# Shaping a nanobody interface on SecB

The target is SecB from Methylobacillus flagellatus, a chaperone involved in protein export. The site combines a segment near its N-terminus, neighbouring strands and loops, and a helical surface.

Target sequence: MAEEQAAAQEQQPAFGIEKVYVKDLSLEIPHAPQIFIQREAPQVSIELSNATAQLEEGIYEVVVTVTVTSKIADKTVFLVEVAQAGIFQIRNVPQENIDIILGVTCPNIIFPYARETISDVVTRAGFPPVLLNPVNFEALYAQQKQEQAKANGATTH

Starting nanobody (VHH): QLQLVETGGGLVKPGGSLRLSCVVSGFDFRFFFMAWVRQAPGKELEWVSTIMVLAGATYYEDSVRGRFTISTDNAKNTLYLQMSSLKPEDTAVYYCARQSYSRDPSGVVYDPWGQGTQVTVSS

The two are predicted to dock like this:
Amino acid sequence: MAEEQAAAQEQQPAFGIEKVYVKDLSLEIPHAPQIFIQREAPQVSIELSNATAQLEEGIYEVVVTVTVTSKIADKTVFLVEVAQAGIFQIRNVPQENIDIILGVTCPNIIFPYARETISDVVTRAGFPPVLLNPVNFEALYAQQKQEQAKANGATTH
Amino acid sequence: QLQLVETGGGLVKPGGSLRLSCVVSGFDFRFFFMAWVRQAPGKELEWVSTIMVLAGATYYEDSVRGRFTISTDNAKNTLYLQMSSLKPEDTAVYYCARQSYSRDPSGVVYDPWGQGTQVTVSS
């Protein structure tokens, strides 16, 4: 019987990383091969979003999607999109704190993997690597919560 | 090299206070659950408190709630346990640990954890 193990584990909060994986990856170079002989410096833009799904009790998928677009004027040099995912376990945690873990902690864990995937793919495409700056997911989460509160402001106490 | 170093233990009278410190090196503790656990003489390991560092959420075992406070100084990569209203039953070796979860076998695991610091509450 595993009585001591079961008693030691049931009441404390727990958080685990089960898997980190690339859920979706795309690369487009719509003006190849001619774009490779242009000498102008491109402008790079980066869009980021995240999403969560509950897979079963206490098990969640978090996906951070990063889209990198490189342009010279209005002409696309390349477009890379990575949906970087992780599967996480969250046990014995109140729901409000689960939301923070999914919105802050999990994206912070996932994002470096997406950064490396993008750098690798851009390099394989024949372009200089793109290094994404660190993202402050705490601030993004706080801003998102603030915007939700404003949207719900007619019902605020 | 993952390393956790606890300090701040000692002998204190009942009702007294101590502040334990844990300096973390080798990993960024902001992305993990960090915990204090303790082991009294002849007893099994007992969970005391956990902090979800990025979320700022704290959790306490029932017997210490209201008396102990877990916190961090992220710039110093340091975890703290402020203990007050200490009782003789708080006598133990206190360890800080990185807390994770295993599915097989199911449960909370601590890896790494420190060498511990002795807290003795006695008149």

All structures and effects on binding described here come from computation, with none measured in the laboratory. Numbering is sequential along each chain and follows no antibody scheme. Mutations are always in the binder, and each trial starts from the running best.

## The N-terminal segment and adjoining strands

Trial 1 makes F33D/G107T/V108Y/Y110S. In CDR1, F33 packs against target P13, A14, F15 and I101. In CDR3, V108 and Y110 meet target Q12, while G107 has no lasting partner. The variant scores far below the starting design and cannot be placed reliably. Burying a charge in a nonpolar patch is a plausible cause, although any of the four mutations could contribute.

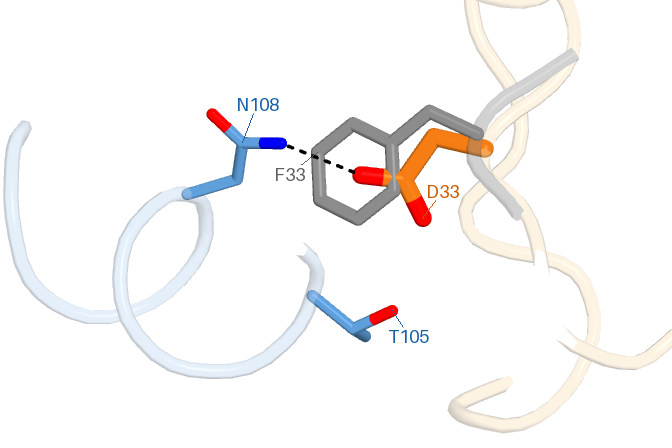
F33D near target T105 and N108, with the old binder laid onto the new pose (old side chain gray, new orange, target blue). Only one of the repeated predictions is pictured each time, with dashes for its possible hydrogen bonds; the text counts only contacts that most of the models share.

Trial 2 makes P105Q, at a CDR3 position without consistent target contact. The mutation is expected to enhance affinity and is carried forward. Glutamine finds no regular partner either, so contacts do not explain the gain.

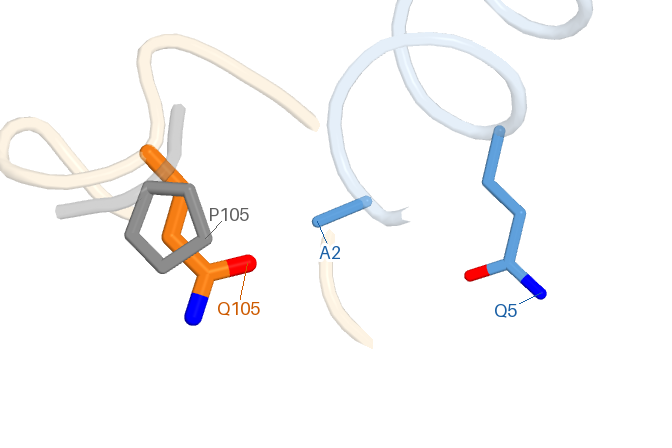
P105Q with target A2 and Q5.

Trial 3 combines T50L/R103Y/Y110L. Binder T50 touches target P13, R103 lies against target E18, I59 and Q89 with a salt bridge to the glutamate, and Y110 hydrogen-bonds to target Q12. This design scores above the running best and replaces it. L50 and Y103 keep their predecessors' packing partners, while the salt bridge and hydrogen bond disappear. Leucine may suit the nonpolar proline ring better than threonine, but its effect is not isolated.

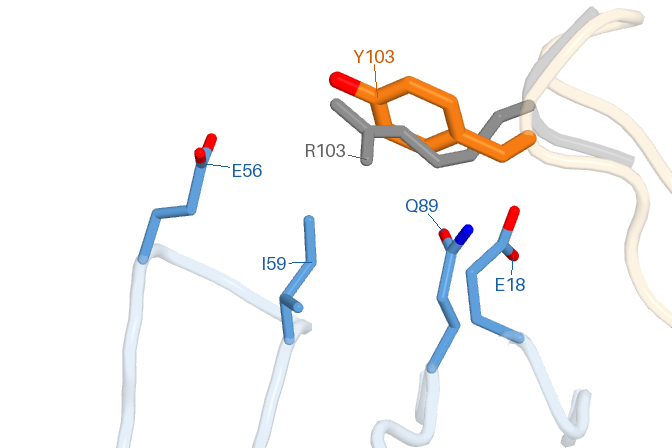
R103Y among target E18, E56, I59 and Q89.

## The helical surface and the strand edge

Trial 4 introduces F31D/A55V/S100G. Binder F31 rests on target N108 and I109, A55 touches target I101, and S100 grazes target F15 and G16. The set is expected to reduce affinity sharply, and no dependable binding mode emerges. Aspartate is probably a poor substitute for a ring covering the helix, though the other mutations may share the cost.

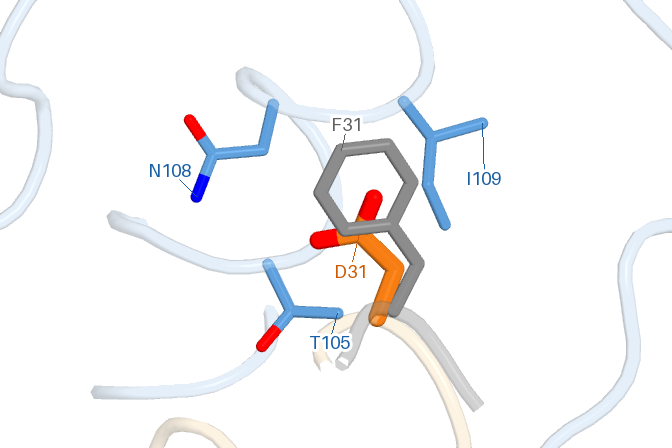
F31D beside target T105, N108 and I109.

Trial 5 makes F31Q/F33L/S100W/Y101F. It alters both CDR1 rings already tested, the lightly engaged S100, and Y101, which lies against target A14, Q89 and R91. The result scores far below the running best, with no trustworthy placement. Lost aromatic surface or crowding by tryptophan could each be responsible.

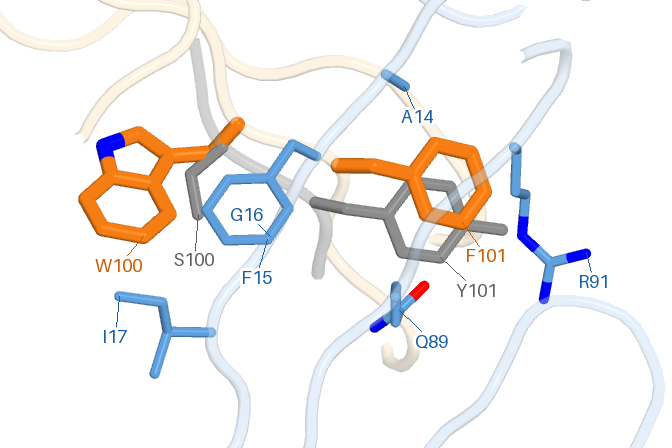
Y101F and S100W with target A14 through I17, Q89 and R91.

Trial 6 tests L50T/L54A/Q99S. Binder L50 contacts target P13, and L54 contacts target T105 and N108. Binder Q99 touches target A14 and hydrogen-bonds to target Q12 and the backbone of P13 and F15. These mutations are expected to reduce affinity greatly, and the complex becomes uncertain. All three shorten side chains, which may leave the interface underfilled.

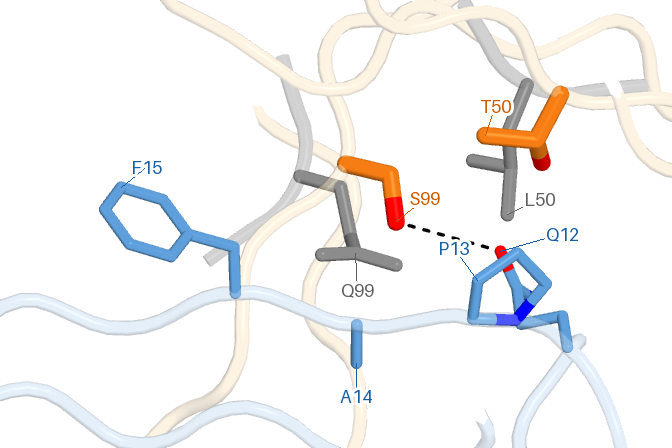
Q99S and L50T along target Q12 through F15.

Trial 7 makes M52I/Q99P/Y103R, replacing M52, which contacts target F15, I101 and T105, along with the hydrogen-bonding Q99 and strand-facing Y103. It scores about level with the running best and is not kept. The binder shifts: I52 meets target V93, P99 grazes target F15, and R103 forms a salt bridge with target E56. New CDR1 contacts on the helical surface may offset the lost hydrogen bonds.

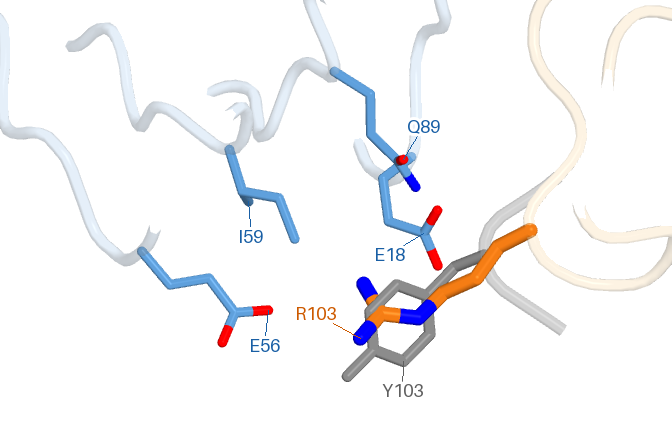
Y103R with target E18, E56, I59 and Q89.

Trial 8 makes A55I, where alanine touches target I101. The variant scores below the running best. Isoleucine reaches target I100 as well, but binder M52 trades its three partners for target V93. A local gain in packing therefore seems to come at a neighbour's expense.

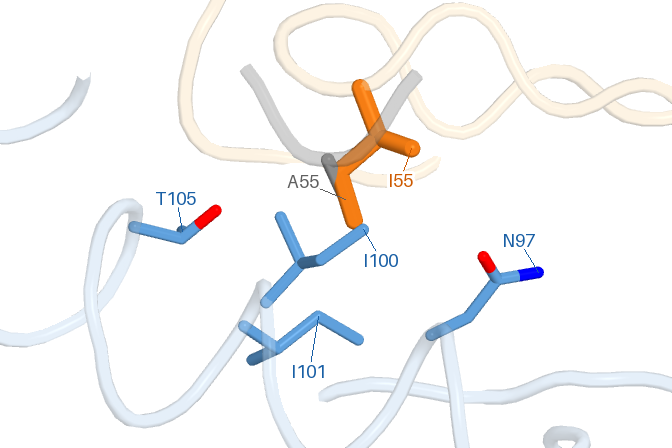
A55I beside target N97, I100, I101 and T105.

Trial 9 makes Y101E, replacing the ring that lies on target A14, Q89 and R91. This mutation alone is expected to reduce affinity greatly, and it leaves no reliable arrangement of the complex. Although the target's arginine might seem to invite an acid, the patch appears to need the broad packing surface of tyrosine.

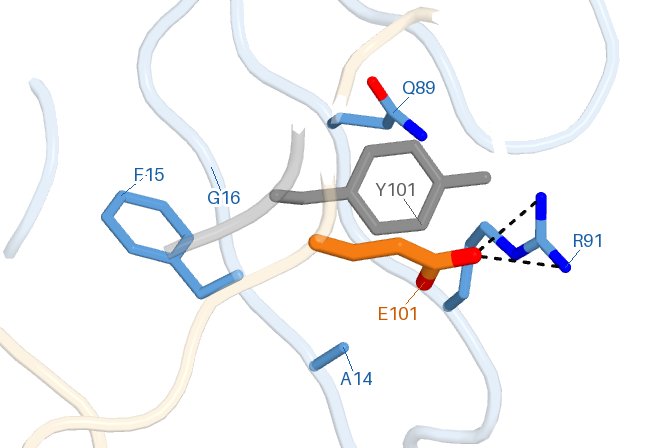
Y101E with target A14, F15, G16, Q89 and R91.

Trial 10 combines F31Y/L50T/Y103R/L110Y. Binder F31 contacts target N108 and I109, L50 and Y103 pack as in trial 3, and L110 has no lasting partner. The design scores below the running best. In a shifted complex, Y31 keeps its helix contacts, R103 pairs with target E56, and Y110 bonds to target Q12, but binder M52 and L54 lose some helix contacts. Since three mutations undo trial 3, the loss need not come from F31Y.

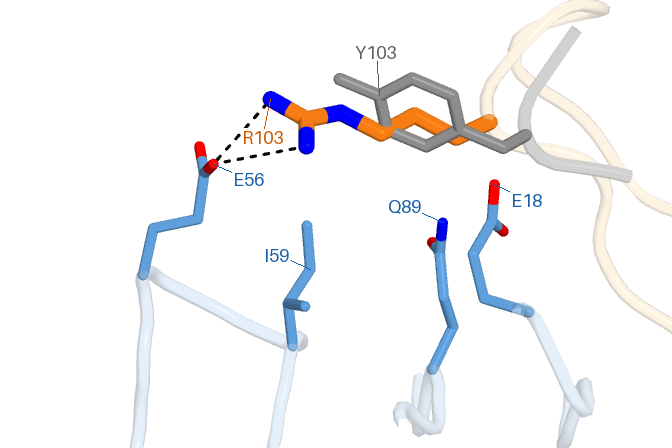
Y103R among target E18, E56, I59 and Q89.

Trial 11 introduces A55S/Y59F/Y101G. Binder A55 touches target I101, Y101 covers its strand patch, and Y59 lies against target P13 and P94 while hydrogen-bonding to target N97. The variant scores far below the running best. The binder moves, S55 makes only glancing contact, and F59 packs without the hydrogen bond. G101 gains a backbone bond to target I17, which probably cannot replace the ring's packing, in keeping with trial 9.

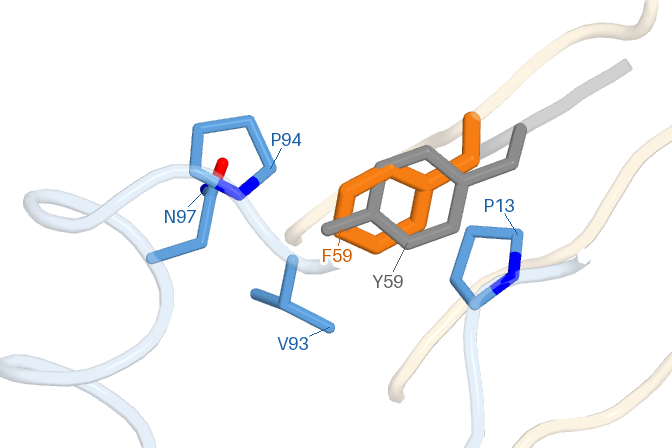
Y59F with target P13, V93, P94 and N97.

Trial 12 makes L54Y/Q99A/Y103H, at positions facing the target's helical surface, N-terminal segment and E18 patch, respectively. The combination is expected to reduce affinity sharply. No placement is reliable enough to reveal why, though a small residue at binder position 99 may leave a gap, as suspected in trial 6.

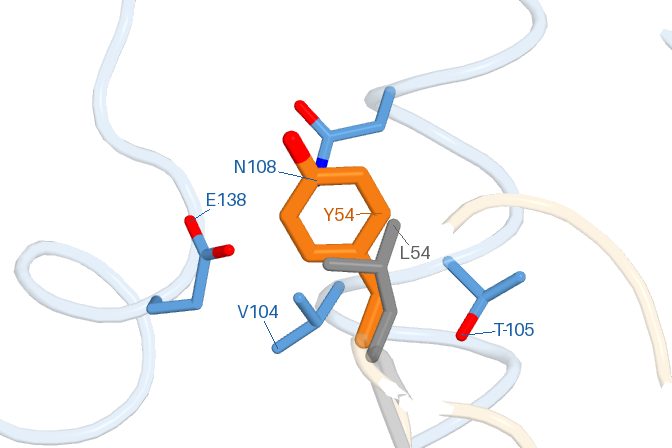
L54Y near target V104, T105, N108 and E138.

## CDR2 and CDR3 around target N97 and F15

Trial 13 tests A57I/S100G/Y103R/L110Y. Binder A57 grazes target N97, S100 grazes target F15 and G16, Y103 covers target E18, I59 and Q89, and L110 lacks a regular partner. The design scores above the running best, and all four mutations are carried forward. I57 now packs against target N97 and I101, R103 lies on target E18 and Q89, and Y110 bonds to target Q12. Isoleucine plausibly fills space that alanine leaves empty.

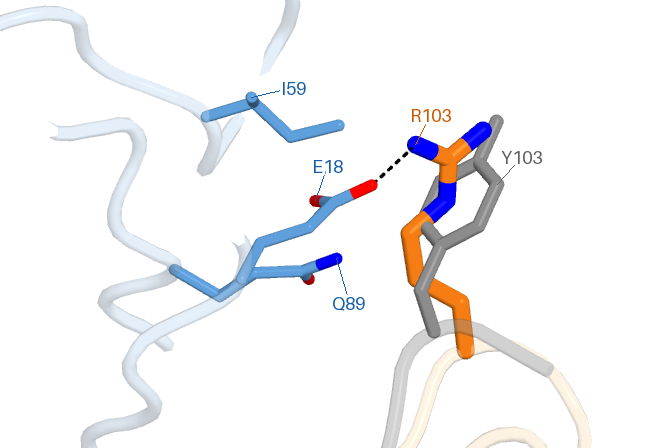
Y103R beside target E18, I59 and Q89.

Trial 14 makes G100M, where glycine only brushes target F15. Predicted affinity is essentially unchanged, so glycine stays. Methionine is just as lightly engaged, suggesting that this side chain contributes little, and new hydrogen bonds elsewhere bring no net benefit.

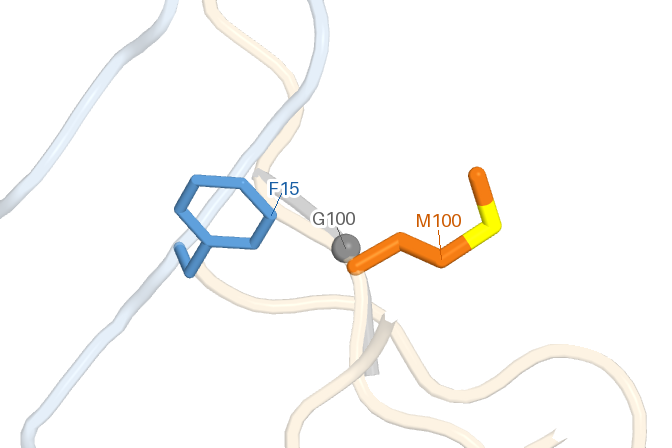
G100M with target F15.

Trial 15 makes I57A, shortening the side chain that meets target N97 and I101. It scores slightly below the running best. Alanine only skims the asparagine and loses the other contact, which supports a modest contribution from binder I57.

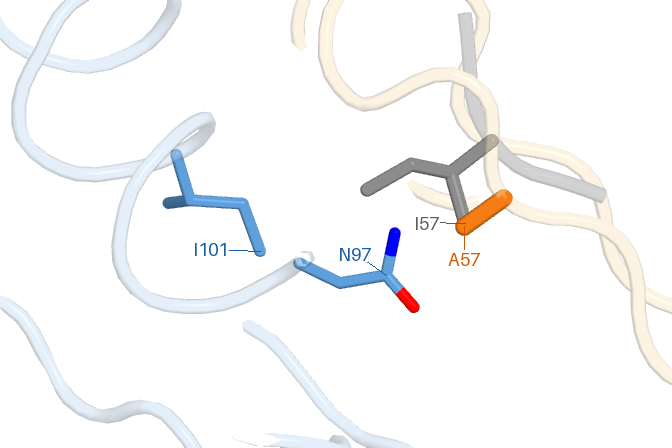
I57A beside target N97 and I101.

Trial 16 makes I57Y at the same contact with target N97 and I101. The mutation is expected to reduce affinity. Tyrosine lies on target P13, P94 and N97, leaving target I101, while binder Y59 loses target P94. The ring may compete with its neighbour where isoleucine fits alongside it.

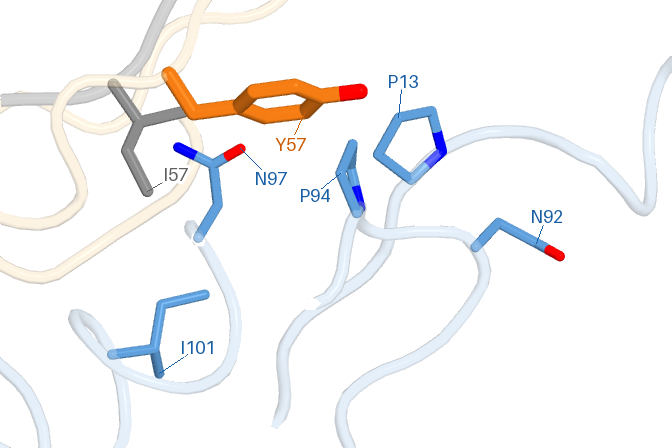
I57Y among target P13, N92, P94, N97 and I101.

Trial 17 combines F32Y/L50T/L54A/I57A. Binder F32 brushes target I17, L50 touches target P13, and L54 and I57 rest on the helical surface. The result scores far below the running best. The binder shifts, Y32 has no lasting partner, and both alanines make only faint contact. Trimming several CDR2 side chains together probably removes too much packing.

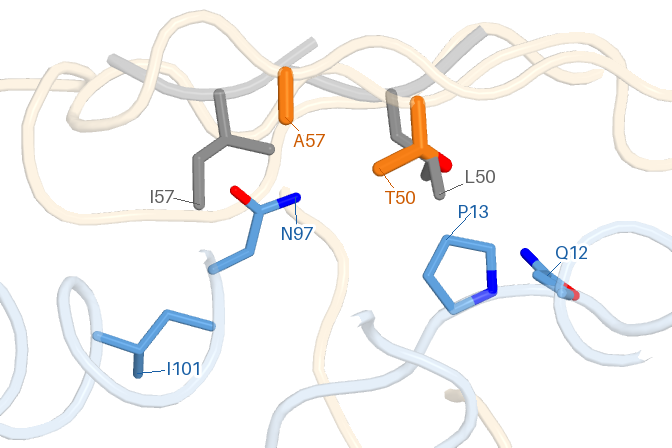
L50T and I57A with target Q12, P13, N97 and I101.

Trial 18 makes L54Y/A55F/Q99W. Binder L54 contacts target T105 and N108, A55 skims the helical surface, and Q99 bonds to the N-terminal segment. The variant scores on a par with the running best and is not adopted. In a shifted complex, Y54 and F55 pack on the helical surface, Y54 hydrogen-bonds to target E138, and W99 retains a bond to the backbone of target P13. These contacts may balance packing lost by binder W47 and M52.

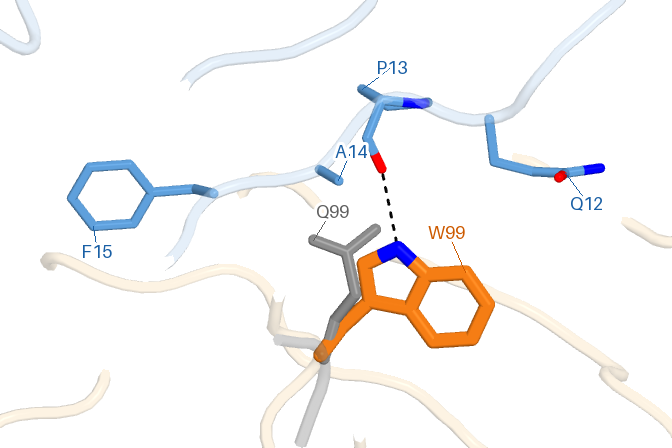
Q99W along target Q12 through F15.

## What SecB wants from a binder

The overall best design comes from trial 13 and differs from the start by T50L/A57I/S100G/P105Q. It scores far above the starting nanobody, and its interface is predicted with moderate confidence.

Final sequence: QLQLVETGGGLVKPGGSLRLSCVVSGFDFRFFFMAWVRQAPGKELEWVSLIMVLAGITYYEDSVRGRFTISTDNAKNTLYLQMSSLKPEDTAVYYCARQGYSRDQSGVVYDPWGQGTQVTVSS

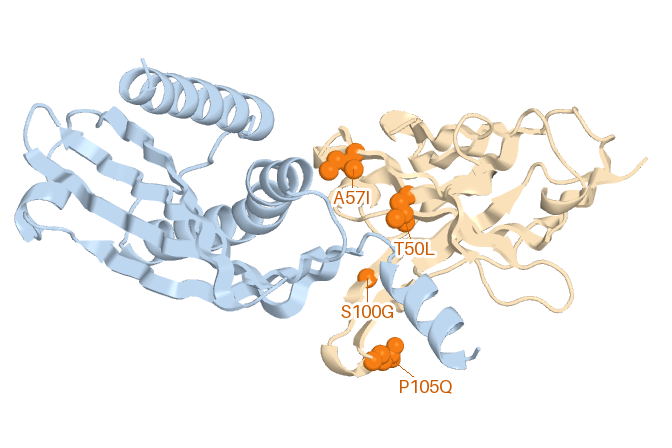
The whole final complex, with the target pale blue, the binder pale orange and side chains that differ from the start as orange spheres.

The predictions favor aromatic and aliphatic packing across the site. The clearest case is binder Y101 on target A14, Q89 and R91. Binder F31, F33 and Y59 also appear worth keeping, although they are changed only in combinations. In CDR2, the favored design places L50 on target P13 and M52, L54 and I57 on the helical surface, with isoleucine preferred to tyrosine and slightly to alanine at position 57.

Binder Q99 supplies hydrogen bonds to the target backbone, yet combinations containing proline or tryptophan there hold level. Position 100 accepts glycine or methionine, improved designs carry either arginine or tyrosine at 103, and Q105 helps for no evident structural reason.

The predictions disfavor acids in place of the interface rings, several packing side chains shortened at once, and added bulk that costs a neighbour its contacts without enough compensation.